Student: The target is a Fido domain-containing protein from Micrococcaceae, with this sequence: MVSPGYDSTPVDPEDATAFVDGVSFDTKLQVYEAEANAISAVQVEFMSAIGEGEITAFDLARNGVLESLHENCYSPIWKWAGKIRTREVTIGVPPEQIREQLAAEVGNIGFWVERDEMDPAWVAMTAHHRLVRVHPFVDGNGRITRLFADLLLFSLTLRYTFDWQPALESHRYFEGLREADLSLDVGMLLGAVGLIDHED

The starting design is an 87-residue minibinder: MKKNKDRLTKRDRIKIRVALNQLKQGNYTPAVKLFIAEMGLDILRQYEGMNSPRYDEVLNILLAAEARLEAAVAEVRATGKSPWKPF

The predicted pose of the binder on its target:
């Protein structure tokens, strides 16, 4: 049975070779849905651990956490889950610089997390922008760095995550990323998203 | 054993809240909403039982997602196209 998505577009043959052994999909929509299921489940698990105090903002601001999130979300589907890319891409830093630049940005995030006067939404959105700019994976960079930002915001507030949907449905998300690339100011991104309140 | 109304752990209560918020947001496909709703129901069955208002809320979301999935499948079979868009 074809998934009830918008598009019955078949999986590209070259992508099919990168699926985990024993995993196959007929359509790109089926892959997208499997990825969305995994990401939603990982968000639930990590937010519950954060709410219990088992994971803090300082824990999130450690080397390897972004890779671990990527692996948790994509390892049911893709062989490349959690692995730093080795190829040049149009967007992102050269592959030989990824580990160094990722470590530098994680260090910056740790510094901002320590500062009580920093706006948690600014810290979390800046983390998203800085990490997606490095572009460390072959795919899933946007979704995983948005997940990381949501977890960081929740760890800093124990209440909020971002509502990305209005920004993603408009041109504002990509315009905000472009503006942040030029100015290092996430103000446009912050203006384009909402907040989701996880309190009763 | 339902003597303690909060047999749900703090962790499980947070999971339910997050899942409910996921269901209220995003342009998820019916299949993804079904997955999220099942995750929430699995937790609720163990602790609050099937007669709680929270269980009914998630169950109604699950049933709505099932109905939309059936309709989407029927439309795909009839036209070869789905009404759902990824963005």
């Amino acid at each position: 049975m074809v998934s009830p998505g918008y598009d019955s577009t078949p999986v590209d043959p070259e992508d099919a070779t990168a699926f985990v052994d024993g995993v196959s999909f007929d359509t790109k929509l089926q892959v997208y849905e499997a990825e969305a299921n995994a990401i939603s489940a990982v968000q639930v698990e990590f937010m519950s651990a954060i709410g219990e105090g088992e994971i803090t903002a300082f824990d999130l601001a450690r080397n390897g956490v972004l890779e671990s999130l990527h692996e948790n979300c994509y390892s049911p589907i893709w062989k490349w889950a959690g692995k730093i890319r080795t190829r040049e891409v149009t967007i992102g830093v050269p592959p030989e610089q990824i580990r160094e630049q990722l470590a530098a940005e994680v260090g910056n995030i740790g510094f901002w997390v320590e500062r009580d006067e920093m706006d948690p939404a600014w810290v979390a959105m800046t983390a998203h922008h800085r990490l997606v700019r490095v572009h460390p994976f072959v795919d899933g960079n946007g979704r995983i760095t948005r997940l990381f930002a949501d977890l960081l915001l929740f760890s800093l507030t124990l209440r909020y995550t971002f509502d990305w949907q209005p920004a993603l449905e408009s041109h504002r998300y990509f315009e905000g990323l472009r503006e942040a690339d030029l100015s290092l100011d996430v103000g446009m991104l912050l203006g384009a998203v909402g907040l989701i309140d996880h309190e009763d | 054993m339902k003597k303690n109304k909060d047999r749900l752990t703090k962790r499980d209560r947070i999971k339910i809240r997050v899942a409910l918020n996921q269901l209220k947001q995003g342009n998820y496909t019916p299949a993804v909403k079904l997955f999220i709703a099942e995750m929430g129901l699995d937790i609720l069955r163990q602790y609050e039982g099937m007669n709680s208002p929270r269980y009914d809320e998630v169950l109604n979301i699950l049933l709505a997602a099932e109905a939309r999935l059936e309709a989407a499948v029927a439309e795909v079979r009839a036209t070869g196209k789905s009404p759902w868009k990824p963005f």

Where do they meet?

Tutor: The binder's first helix lies along the target helix spanning Ser40 to Glu52 and also reaches target Ile196, Asp197 and His198. Its second helix covers target residues from Glu33 to Val44. All structures and binding outcomes here are computed predictions, not experimental observations. Each variant is compared with the parent sequence, meaning the best design so far.

Student: Does S82I improve or worsen predicted binding?

Tutor: It worsens it, so the parent sequence stays. Binder Ser82, in a loop, grazes target Asp7, while the hydrophobic isoleucine finds no stable partner. The backbone of binder Gly26 gains a hydrogen bond to target Gln165, so the contacts do not readily explain the decline.

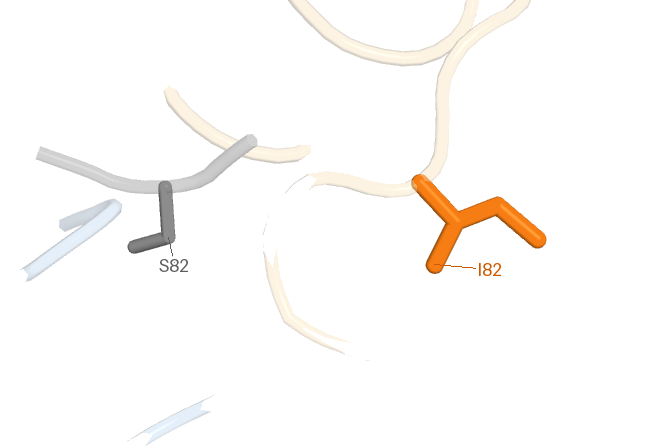
S82I, with the old binder overlaid on the new pose, the old side chain gray and the new orange; target residues, otherwise blue, are too distant to appear. The close-ups each come from a single predicted structure, whose polar contacts are dashed; the text goes by what most predictions agree on, which may be fewer bonds.

Student: Do Q25Y, R77K and W84Y together leave affinity intact?

Tutor: Predicted affinity actually increases, and this becomes the parent sequence. In the first helix, Tyr25 keeps glutamine's contact with target Ile196 and adds Asp163. Loop residue Tyr84 rests against target Tyr6, where tryptophan only brushed Leu29. Position 77, in the third helix, has no lasting contact either way, and binder Arg54 gains a salt bridge to target Asp200. Added aromatic packing may help, but no single change can take the credit.

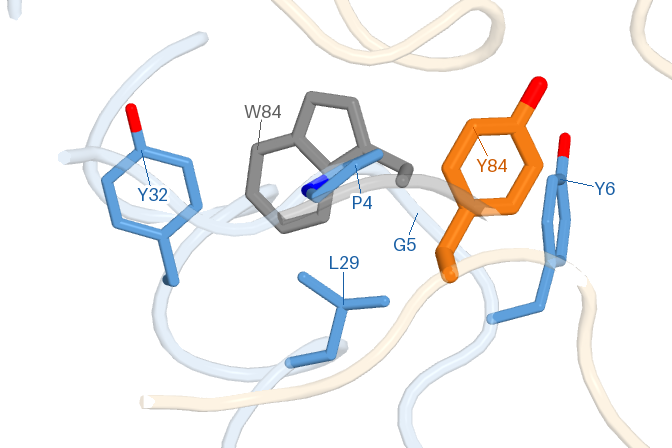
W84Y beside target Pro4, Gly5, Tyr6, Leu29 and Tyr32.

Student: Is S82I bad news for binding in this new parent sequence?

Tutor: No, it is predicted to be good news, and it is kept. Serine skims target Tyr6, whereas isoleucine lightly meets Pro4 and Asp7, and binder Tyr28 now packs against target Ala36. These contacts explain little, but the reversal suggests that a change's effect depends on the surrounding sequence.

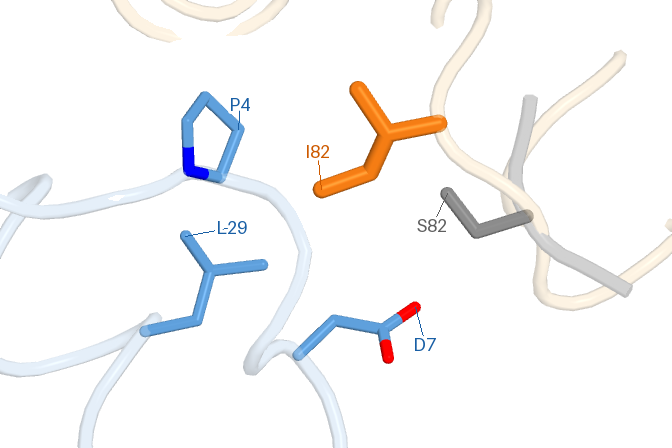
S82I near target Pro4, Asp7 and Leu29, with the old binder overlaid on the new pose.

Student: In the model, do Q46E and V76A tighten or loosen the complex?

Tutor: They loosen it and are dropped. Neither position, in the second and third helices respectively, holds the target before or after, though binder Met39 loses its contact with target Val44. The smaller alanine or the added charge might unsettle the binder itself.

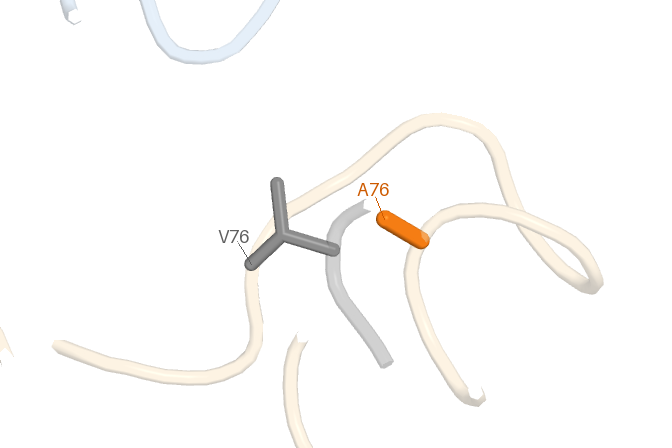
V76A, with the old binder overlaid on the new pose and no target residue nearby.

Student: Can you tell me whether A37V with R68E improves or worsens binding?

Tutor: The pair improves predicted binding and joins the parent sequence. Position 37 in the second helix gains bulk and position 68 in the third reverses charge, but neither engages the target in either form. The contacts leave the gain unexplained. Binder Met39 loses target Val44 here too, so that loss alone is unlikely to explain the previous result.

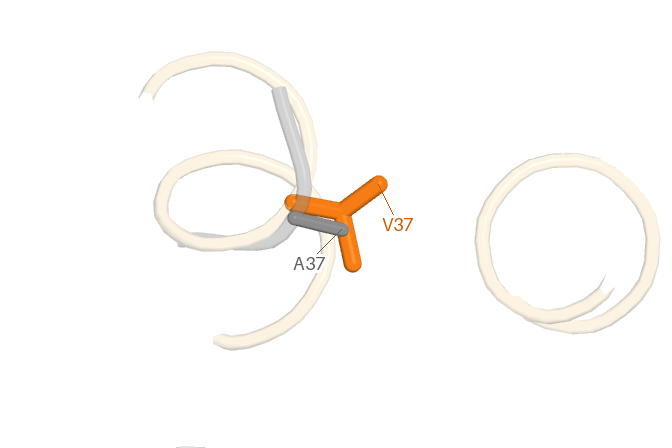
A37V, with no target residue close enough to show.

Student: Do R17S and I82H leave affinity intact?

Tutor: Yes, predicted affinity is about the same, and with a tie the parent sequence stays. In the first helix, Arg17 lies against target His198 and Asp200, while serine hydrogen-bonds to the His198 backbone. Histidine at 82 meets target Leu29, as isoleucine does in the current parent sequence. Binder Val18, Tyr25 and Met39 add contacts with target Gln43, Asp163 and Ser40 respectively, without net benefit.

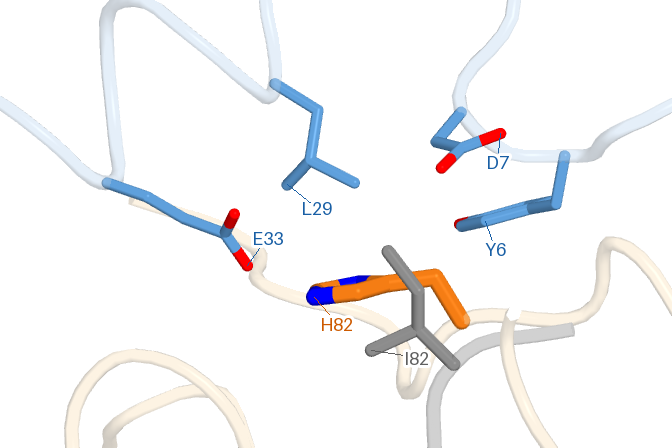
I82H with target Tyr6, Asp7, Leu29 and Glu33.

Student: Is Y84M bad news for binding?

Tutor: It is neither good nor bad in the prediction, and is not kept. In this parent sequence, Tyr84 no longer has a persistent target contact, and methionine makes none, which may be why the ring is dispensable.

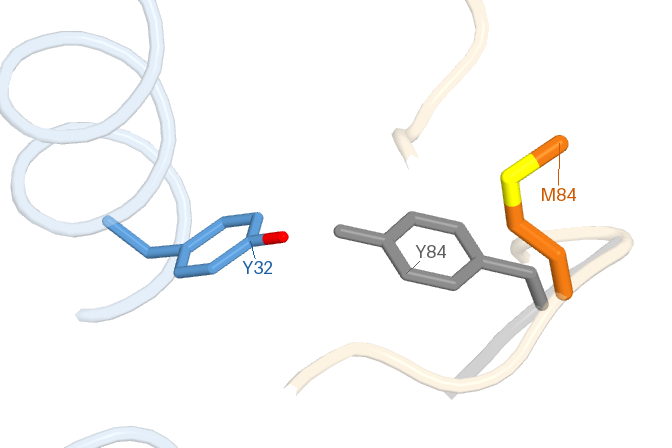
Y84M near target Tyr32.

Student: Do K15Q, Q22N and V32I tighten or loosen the modelled complex?

Tutor: They loosen it greatly and are rejected. The variant cannot be placed reliably on the target, so only the old contacts offer clues. In the first helix, Lys15 forms a salt bridge with target Glu45 and lies across Val44 and Ser48, while binder Gln22 hydrogen-bonds to target Gln43 and the Ser40 backbone. In the second, Val32 fits against target Glu33 and Ala36. Glutamine removes a charge, asparagine shortens the reach and isoleucine adds bulk. Any of these could be responsible.

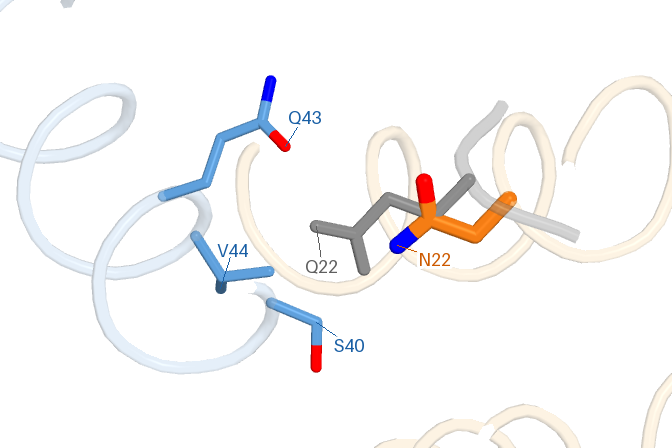
Q22N with target Ser40, Gln43 and Val44, the variant overlaid on the earlier design's pose.

Student: Do R17F and N21K improve or worsen binding?

Tutor: Neither; the prediction looks neutral, so the parent sequence stands. Phe17 gives up arginine's contacts with target His198 and Asp200. One helical turn along, Lys21 preserves asparagine's packing against target Ile196 and His198 and its hydrogen bond to the Asp197 backbone, but loses the one to His198. New contacts from binder Arg11 to target Ser48 and binder Tyr25 to target Asp163 may compensate.

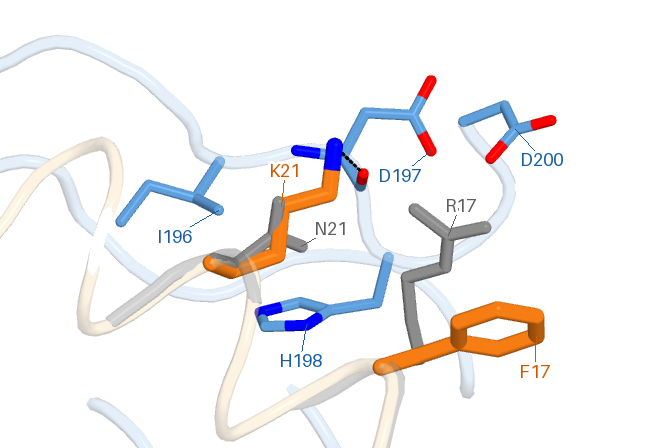
N21K and R17F with target Ile196, Asp197, His198 and Asp200.

Student: Is affinity intact after T9S, E38Q and D42A?

Tutor: Yes, it is predicted to hold, and none is carried forward. Loop position 9 and second-helix positions 38 and 42 have no firm target contact before or after. Binder Val18 picks up target His198, but removing two negative charges outside the interface seems to matter little in this combination.

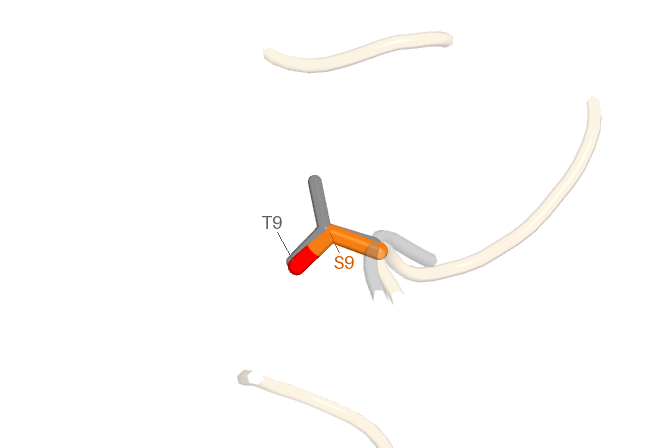
T9S, with no target residue in range.

Student: Are K10N, R17E and K81L bad news for binding?

Tutor: They are neither good nor bad in the model, so the parent sequence remains. In the first helix, Lys10 hydrogen-bonds to the backbone of target Gly51; asparagine bonds to Glu52 instead, and both pack against Glu52. Binder Glu17 loses target His198 but stays against Asp200, despite their like charges. Loop residue Leu81 reaches target Pro4, where lysine had no regular partner. Gains and losses may cancel.

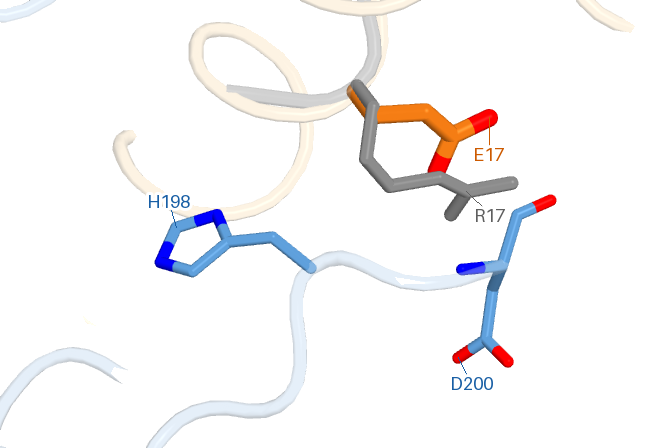
R17E beside target His198 and Asp200.

Student: Does R11Y tighten or loosen the complex?

Tutor: Neither; the modelled complex is about as tight, and arginine stays. Arg11, in the first helix, forms a salt bridge with target Glu54, hydrogen-bonds to Ser48, and meets Glu52 through packing and a backbone hydrogen bond. Tyrosine simply lies against Ser48 and Glu52. Its broad ring may make up for the lost polar bonds, which often contribute little when exposed to water.

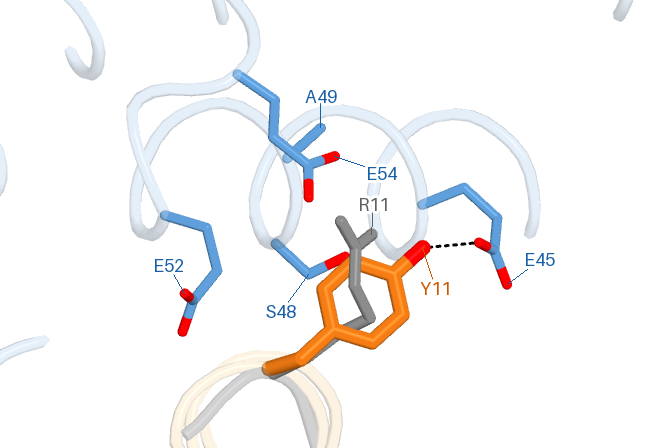
R11Y with target Glu45, Ser48, Ala49, Glu52 and Glu54.

Student: Does A19I with Y25N improve or worsen binding?

Tutor: Neither; this first-helix pair is predicted to be neutral and is set aside. Ile19 settles against target Val44, which alanine hardly reaches, and Asn25 retains tyrosine's contact with target Ile196. Binder Arg11 and Met39 add packing against target Ser48 and Ser40, and binder Arg17 bonds to the target's His198 backbone. Either the ring at 25 is unnecessary or the additions offset its loss.

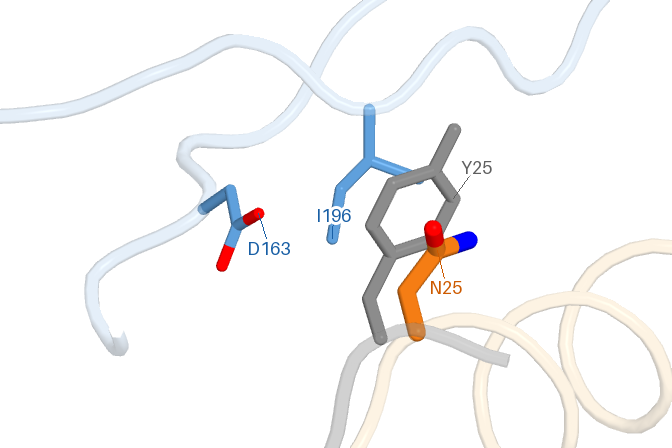
Y25N with target Asp163 and Ile196.

Student: Does Y84Q leave affinity intact?

Tutor: Yes, expected affinity is intact, and the parent sequence is unchanged. Neither residue holds on to the target. Aromatic, hydrophobic and polar side chains fare alike here, suggesting a permissive loop position in this background.

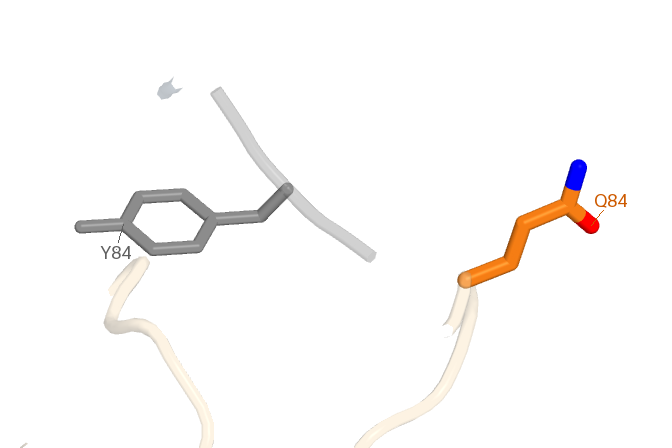
Y84Q, with the old binder overlaid on the new pose and no target residue nearby.

Student: Is N21H bad news for binding?

Tutor: No, the prediction is neither good nor bad, and asparagine stays. Histidine keeps the packing against target Ile196 and His198 and the bond to the Asp197 backbone. The hydrogen bond to His198 goes, as with lysine, so it seems dispensable. Meanwhile, binder Arg17 gains a bond to that residue's backbone, and binder Arg11 packs against target Ser48.

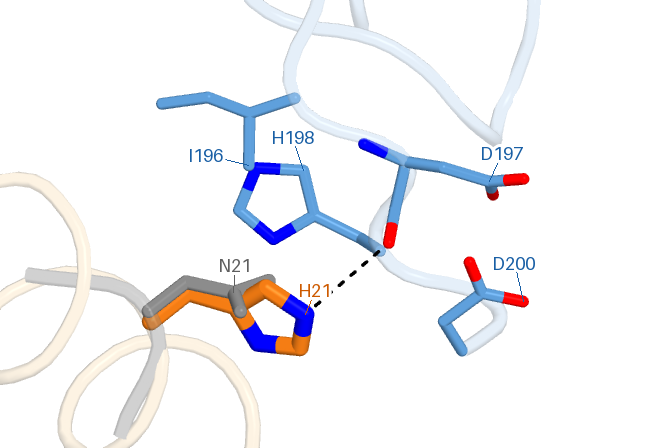
N21H with target Ile196, Asp197, His198 and Asp200.

Student: In the model, do N21A and F87N tighten or loosen the complex?

Tutor: Neither, so they are not adopted. Ala21 loses both of asparagine's hydrogen bonds and only brushes target Ile196 and His198. At the binder's end, Asn87 grazes target Leu168, where phenylalanine had no stable contact. Binder Arg17 loses target His198, while binder Met39 gains target Ser40. The contacts do not explain the tie well, though it hints that position 21 matters less than its bonds suggest.

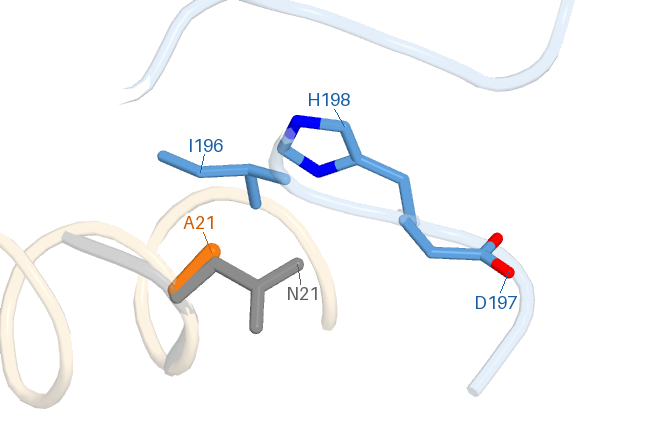
N21A with target Ile196, Asp197 and His198.

Student: Which design is best overall?

Tutor: The one carrying Q25Y, A37V, R68E, R77K, S82I and W84Y. It is predicted to bind far better than the starting design, with a confidently modelled interface: MKKNKDRLTKRDRIKIRVALNQLKYGNYTPAVKLFIVEMGLDILRQYEGMNSPRYDEVLNILLAAEAELEAAVAEVKATGKIPYKPF

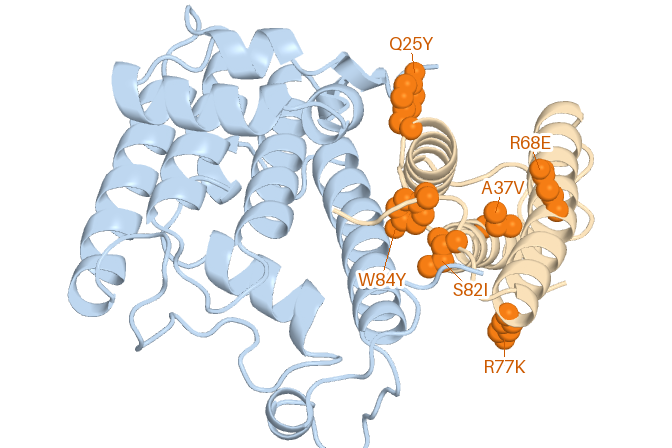
The whole final complex, with the target pale blue, the binder pale orange and side chains that differ from the start as orange spheres.

Student: What does this target want from a binder?

Tutor: The predictions favor two helices presenting hydrophobic side chains. Binder Ile14 and Val18 cover target Val44, Met47, Ser48 and Gly51, while binder Val32, Phe35, Ile36 and Met39 cover the stretch from target Glu33 to Ala41. Polar residues border this surface: positive Lys15 for target Glu45, a long amide at Gln22 for target Ser40 and Gln43, and Thr29 to hydrogen-bond with target Glu33. Most of this rests on modelled contacts, since none of these positions is changed alone.

The clearest thing to avoid is combining the lost charge at 15, the shorter amide at 22 and the extra bulk at 32. Q46E with V76A is also disfavored. Binder positions 10, 11, 17, 21, 25 and 84 accept other side chains, often alongside further changes, without bettering the final design. The predictions favor Tyr25, Lys77 and Tyr84 as a group, Ile82 once that group is present, and Val37 with Glu68, even though neither of those two engages the target.